Student: What is the target, and where is its site?

Tutor: It is an ester cyclase from Dyadobacter, possibly one domain of it. The site spans helices, strands and loops, mixing hydrophobic and charged side chains.

Student: Here is the target sequence: MENLNQQCAVGFIEDIWNMGRFEKLSNYLHADFRDHSLPKFCQNRFGLILYLKAVKKELRHHTSIEELTCEGELVVIRFSLLSSRRDSQQDEKSVVRGYRYLRMRENKIIDHWEMIQSIKPCAPSDASLALAS

And the starting nanobody: EVQLVESGGGLVQTGDSLRLSCAASGSTDFIIVYAWFRQAPGKQRELVARVRFDGTTTYADFAKVRFTISRDTAKQTVYLQMSSLRPEDTAVYYCAVYRLLLTYWGQGTQVTVSS

Structure prediction before any mutation:
């Protein structure tokens, strides 16, 4: 049997997170979807759109799927996310690594948790570098 | 964009307590994580503690017993209460926030623990 949950999870990352094709959101998210890793005012499907629009206004970003595990109704994605500021004259990059836990229902995502493994700065403070030298 | 202002560092003696503060200003909506990091001379910057918007905390092993992270959501301020300080705790302490997929850093505050 084809793994429709895996296909949905990949499509969510690519179409919604990476491409911003929010008109496709209902292809991936259950009507009762909740993102447990966001503040309460932006946890449902509409709130996720508001969050991602705010992100895309400030950043260029791309999520790479490093590993994906699918067991029953749980999909776990190990990811890296590269981002840079849109309003910056310089190419300052940030890398976030972590996991997305997705609970599936009817081959759609009904719950999402994000676990941040590491947050790497683009550049340290000049004052801190001066003290270290 | 978020600006972070740290305070509370200084010179103290072994066994003393010290409370670091970090006030966040600017666009503070969507802050997911507040954190403290430290960097001793010649060492890599390391996590001390972090707290999520929902109150969930995580501590480095060296900090679990002696340090407490907390926040005041009304003031958009995060604290690091440090107790039973040791010379090994000497470092520059940095405030950090994770907001909208970016990490923002403060300038750091020096903590020096003398014997």
């Amino acid at each position: 049997m084809e793994n429709l949950n895996q296909q949905c999870a990949v499509g969510f990352i690519e179409d919604i997170w990476n491409m911003g094709r929010f008109e496709k959101l209902s292809n991936y998210l259950h009507a009762d979807f909740r993102d447990h890793s966001l503040p309460k005012f932006c946890q449902n499907r509409f709130g996720l759109i508001l969050y991602l629009k705010a992100v895309k206004k400030e950043l260029r970003h791309h999520t790479s799927i490093e590993e994906l595990t699918c067991e029953g109704e749980l999909v776990v994605i190990r990811f890296s996310l590269l981002s840079s500021r849109r309003d910056s004259q310089q190419d300052e990059k940030s890398v976030v690594r972590g996991y997305r836990y997705l609970r599936m229902r009817e081959n759609k995502i009904i719950d999402h948790w994000e676990m941040i493994q590491s947050i790497k700065p683009c550049a340290p403070s000049d004052a801190s570098l001066a003290l270290a030298s | 964009e978020v600006q972070l202002v740290e305070s509370g560092g200084g010179l103290v003696q072994t066994g003393d307590s010290l409370r670091l503060s970090c006030a966040a200003s600017g666009s503070t909506d969507f802050i997911i994580v507040y954190a403290w990091f430290r960097q001793a001379p010649g060492k890599q910057r390391e996590l001390v503690a972090r707290v999520r918007f929902d109150g969930t905390t995580t501590y480095a092993d060296f900090a679990k017993v002696r340090f407490t992270i907390s926040r005041d959501t009304a003031k958009q301020t995060v604290y690091l209460q440090m107790s039973s300080l040791r010379p090994e705790d000497t470092a520059v302490y940095y405030c950090a926030v994770y907001r909208l997929l970016l990490t923002y850093w403060g300038q750091g505050t020096q903590v020096t623990v003398s014997s």

Tutor: Numbering is sequential along each chain, not an antibody scheme, and substitutions are always the binder's. Nothing here has been made or tested; all structures and binding effects are predictions.

Student: Would Leu102Val be preferred over the starting design?

Tutor: Yes, it is predicted to bind better and becomes the current lead. In CDR3, leucine touches target Leu59 and Arg85; valine keeps only Leu59. The shorter side chain may free Arg85, which now hydrogen-bonds to binder Tyr104.

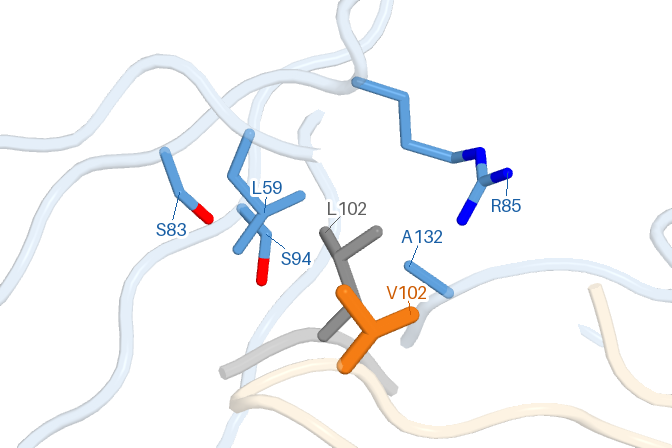
Leu102Val near target Leu59 and Arg85, with the old side chain gray, the new orange and target residues blue. Here and below, any dashes link polar atoms that lie close in one sampled model; the text counts only contacts that most of the models share.

Student: Would ordering Leu100Ser give me a better binder?

Tutor: No, a far worse one is predicted. This CDR3 leucine rests against target Tyr51, Ala54, Val55 and Glu58. Serine leaves no reliable binding pose, probably because a small polar group cannot cover that largely hydrophobic helical face.

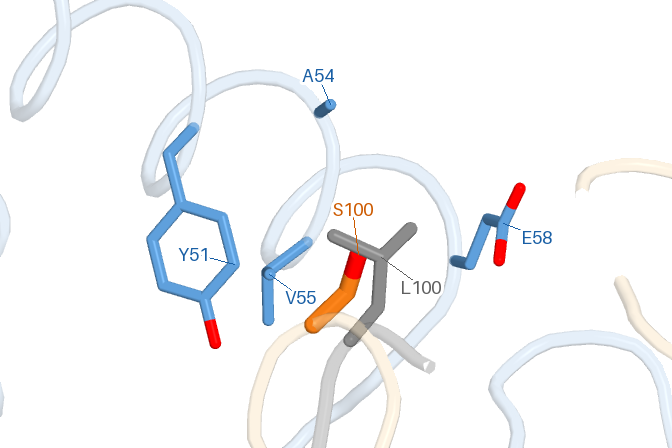
Leu100Ser with target Tyr51, Ala54, Val55 and Glu58.

Student: After Ile32Gln+Phe53Thr, does the nanobody bind more or less avidly?

Tutor: More avidly, the prediction says, so both carry forward. In CDR1, glutamine keeps isoleucine's contacts with target Leu38 and Pro39 and adds a hydrogen bond to the Ser37 backbone. In CDR2, phenylalanine covers those three target residues, while threonine only grazes Pro39. Neither substitution can be credited alone.

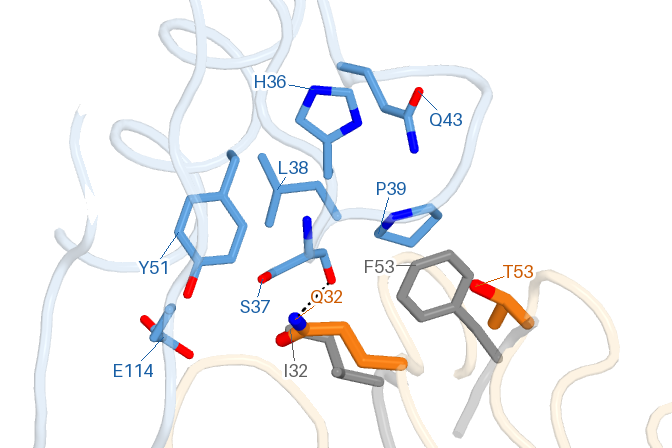
Ile32Gln+Phe53Thr beside target Ser37, Leu38 and Pro39.

Student: Does it attach better after Tyr104Phe?

Tutor: No, predicted attachment is about as before, and the current lead stays. Without its hydroxyl, this CDR3 ring loses the hydrogen bond to target Arg85 and scarcely reaches it. That bond looks dispensable, so it may not explain the first round's gain.

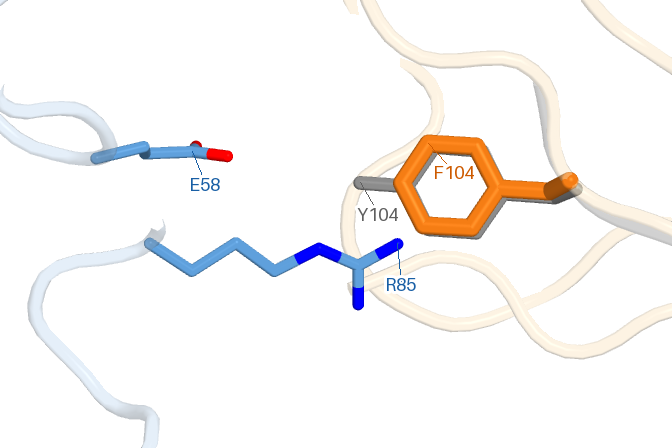
Tyr104Phe near target Glu58 and Arg85.

Student: Does Leu100Asn+Tyr104Trp make it stick better?

Tutor: No, it makes predicted binding far worse. Of leucine's target contacts, asparagine retains just Val55, while tryptophan leans on target Arg85 without tyrosine's hydrogen bond. The serine result makes losing leucine the likelier cause.

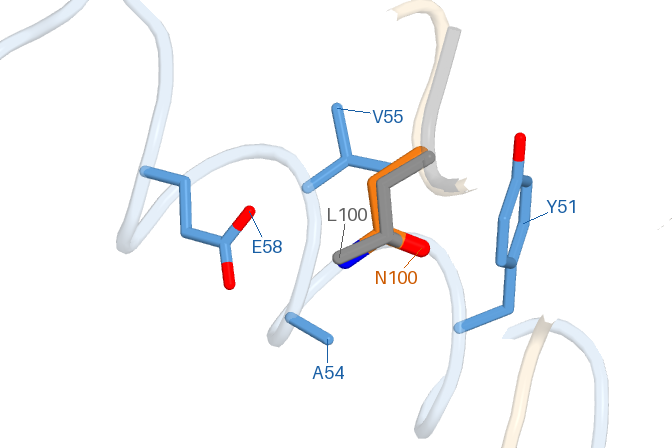
Leu100Asn with target Tyr51, Ala54, Val55 and Glu58.

Student: True or false: Tyr98Asn would favor binding.

Tutor: False; predicted binding is essentially unaffected, so tyrosine stays. This CDR3 residue hydrogen-bonds to target Glu114 and touches Ile116, Ile119, Leu131 and Ala132. Asparagine keeps only Leu131, bonding to its backbone. New contacts from other binder residues to the target's tail may compensate.

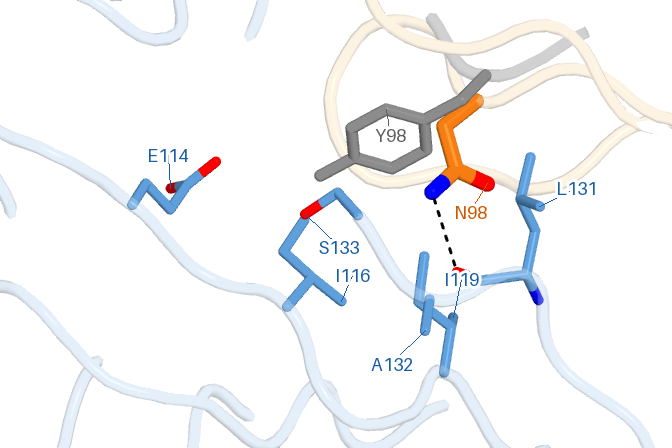
Tyr98Asn with target Glu114, Ile116, Ile119 and Leu131.

Student: Would Tyr104Gln be preferred over the current lead?

Tutor: No; neither is predicted to bind better, and we keep tyrosine. Glutamine makes no lasting contact, and target Arg85 loses both the hydrogen bond and its salt bridge with binder Glu1. Again, engaging Arg85 seems optional.

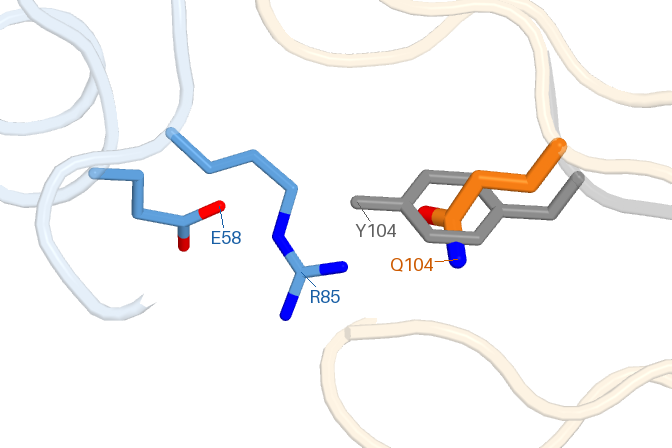
Tyr104Gln near target Glu58 and Arg85.

Student: Would ordering Thr58Asn+Ala96Arg give me a better binder?

Tutor: Yes, a better one by prediction, and it becomes the current lead. Position 58, in CDR2, has no stable target contact either way. In CDR3, alanine touches target Leu131, whereas arginine has no steady partner, and other tail contacts disappear too. The contacts don't explain this gain.

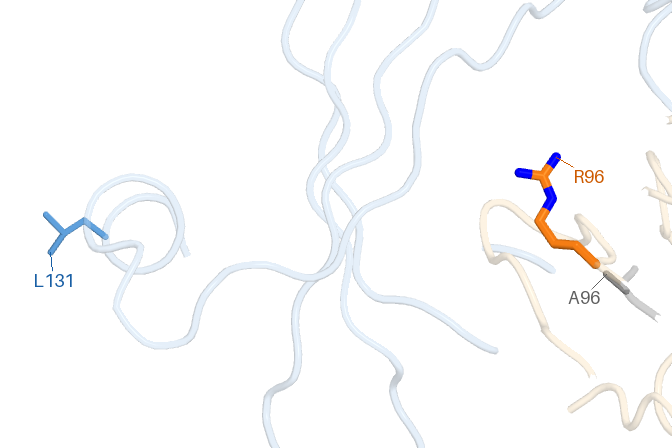
Ala96Arg with target Leu131.

Student: After Phe30Tyr+Tyr104Arg, is binding more or less avid?

Tutor: Far less avid in the prediction, with no dependable pose. CDR1's Phe30 nestles among target Phe41, Cys42, Leu50, Tyr51 and Ala54, where a hydroxyl might be costly to bury. Arginine could also repel target Arg85, which Tyr104 hydrogen-bonds to. Either could be responsible.

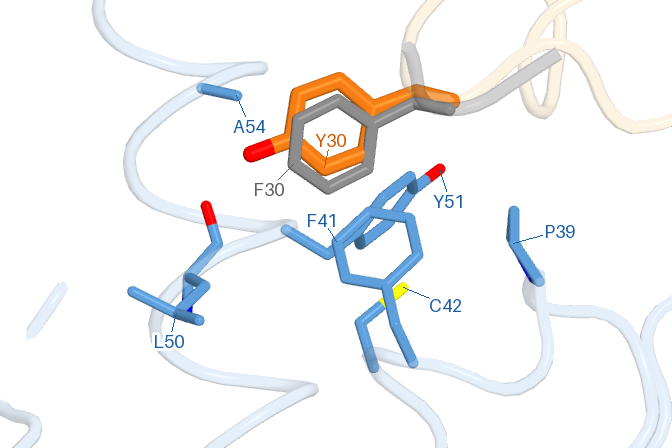
Phe30Tyr, laid onto the earlier design's pose, among target Phe41, Cys42, Leu50, Tyr51 and Ala54.

Student: Does the nanobody attach better after Thr103Tyr?

Tutor: Yes, it is predicted to attach better, giving a new current lead. Both side chains touch target Ile119 from CDR3, but the ring plausibly covers more of that hydrophobic surface. Binder Gln32 also picks up contact with target Leu38.

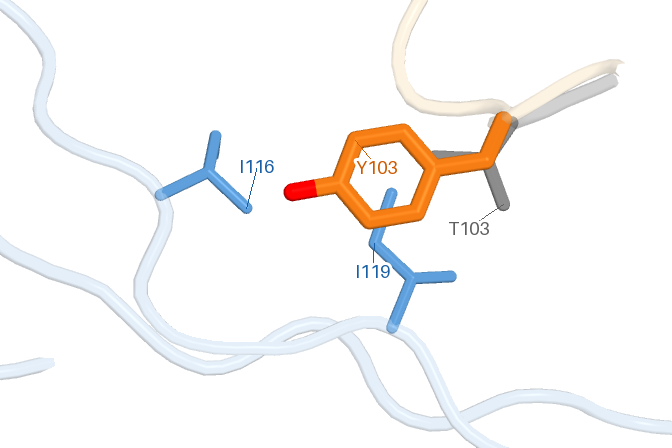
Thr103Tyr with target Ile116 and Ile119.

Student: Does Tyr98Trp+Leu101Tyr make it stick better?

Tutor: No, predicted binding gets worse. CDR3's Leu101 sits among target Trp17, Val55, Leu59 and Leu81. Tyrosine reaches further, hydrogen-bonding to target Arg100 and Glu114, but loses Leu59. Tryptophan at 98 adds target Val96 and gives up the Glu114 bond. The larger rings may disturb a snug fit.

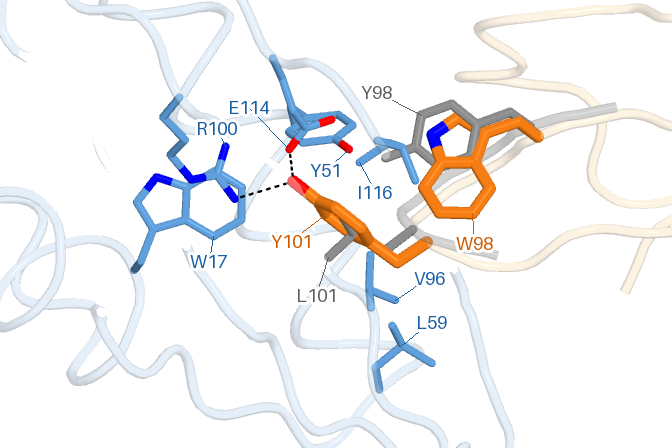
Tyr98Trp+Leu101Tyr with target Trp17, Leu59, Val96, Arg100 and Glu114.

Student: True or false: Leu101Tyr+Tyr103Phe would favor binding.

Tutor: False; it is expected to disfavor binding. Phenylalanine still touches target Ile119. Tyr101 keeps leucine's partners and again bonds to target Arg100 and Glu114, but binder Tyr98 loses its Glu114 bond and binder Val102 loses target Leu59. Tyr101 may displace its neighbors, though it is never tried alone.

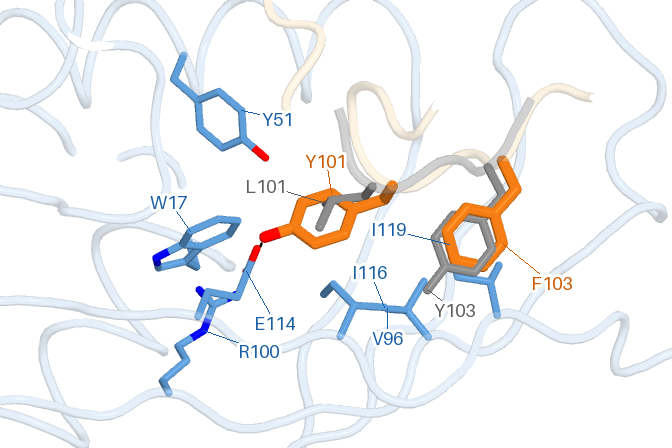
Leu101Tyr+Tyr103Phe with target Trp17, Arg100, Glu114 and Ile119.

Student: Would Tyr98Thr be preferred over the current lead?

Tutor: No, the current lead is predicted to bind better. Threonine merely brushes target Ile116, losing Ile119 and the Glu114 bond. Unlike asparagine in the earlier design, it gains no tail contacts, which may explain the difference.

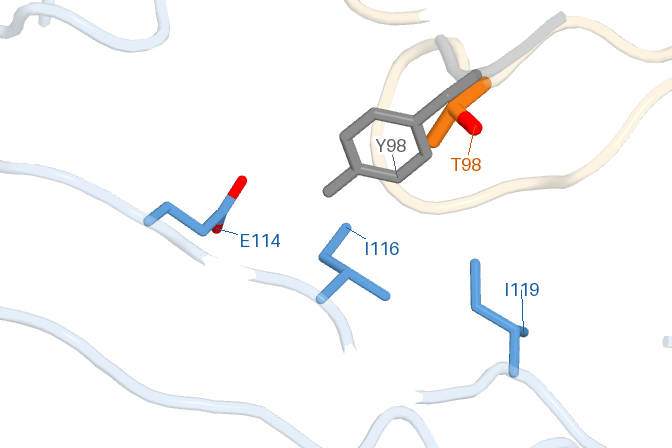
Tyr98Thr with target Glu114, Ile116 and Ile119.

Student: Would ordering Arg99Asn+Leu100Trp give me a better binder?

Tutor: No, a far worse one is expected. Asparagine abandons CDR3's salt bridge with target Glu58. Tryptophan keeps leucine's other partners but loses target Val55, as does binder Leu101. Lost charge pairing, excess bulk or both could be responsible.

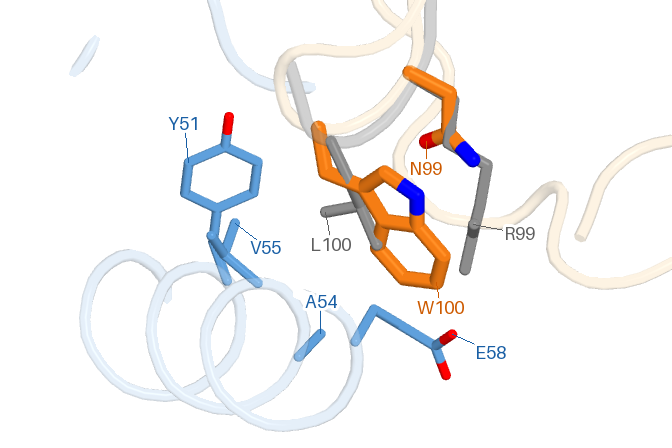
Arg99Asn+Leu100Trp with target Tyr51, Ala54, Val55 and Glu58.

Student: After Tyr103Pro, is binding more or less avid?

Tutor: Less avid, going by the prediction. Proline still meets target Ile119, but offers less surface and constrains the backbone. That may shift the pose, since binder Phe30 loses target Phe41 and Ala54 while gaining Pro39.

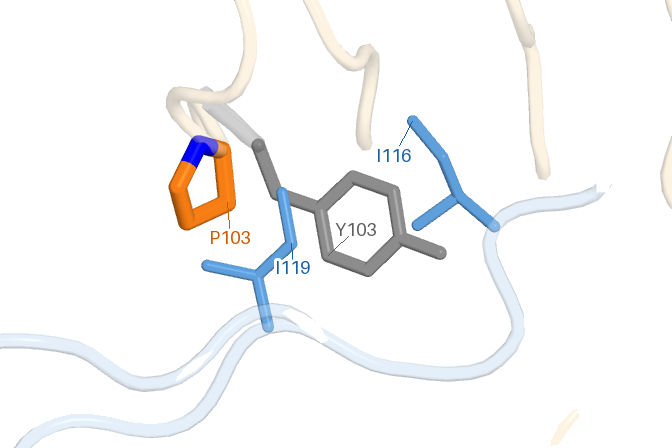
Tyr103Pro with target Ile116 and Ile119.

Student: Does the nanobody attach better after Thr53Ser+Tyr98Trp?

Tutor: No, it is predicted to attach less well. Serine touches target Pro39 as threonine does. Tryptophan keeps target Ile116 and Ile119 but loses Glu114, making it the likelier cause, though it is not isolated.

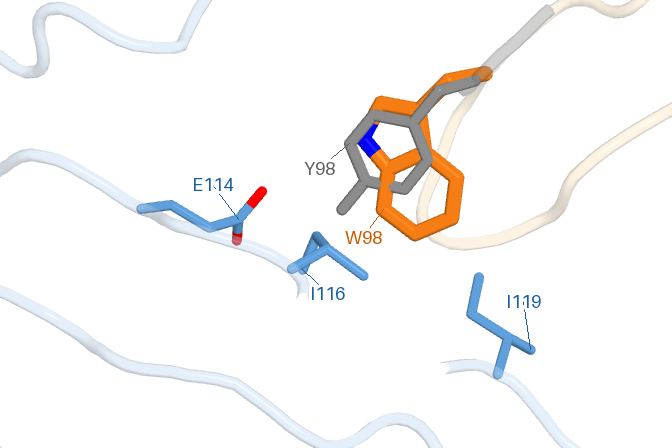
Tyr98Trp with target Glu114, Ile116 and Ile119.

Student: Which design is best overall?

Tutor: The one carrying Ile32Gln+Phe53Thr+Thr58Asn+Ala96Arg+Leu102Val+Thr103Tyr. Its modelled interface is confident, and it is predicted to bind far better than the start: EVQLVESGGGLVQTGDSLRLSCAASGSTDFIQVYAWFRQAPGKQRELVARVRTDGTTNYADFAKVRFTISRDTAKQTVYLQMSSLRPEDTAVYYCRVYRLLVYYWGQGTQVTVSS

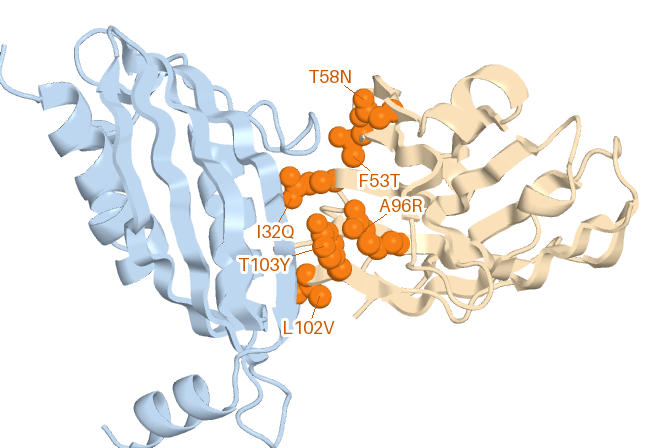
The final complex, target pale blue and binder pale orange, with side chains that differ from the start as orange spheres.

Student: What does this target want from a binder?

Tutor: The predictions favor a closely fitted hydrophobic core: binder Leu100 against the target's Tyr51 to Glu58 helical face, Leu101 by target Trp17 and Leu81, and Phe30 by target Phe41 and Leu50. Around it, they favor compact valine at binder 102 and tyrosines at 98 and 103 over target Ile119. Polar support comes from binder Tyr98 to target Glu114 and binder Arg99 to target Glu58.

They also favor the binder pairs Gln32 with Thr53, beside the target's Ser37 to Pro39 loop, and Asn58 with Arg96, for unclear reasons. Binder position 104 tolerates phenylalanine or glutamine.

They disfavor small polar residues at binder 100, threonine at 98 and proline at 103. Enlarging binder 30, 98, 100 or 101 also looks risky, although that evidence comes only from paired substitutions.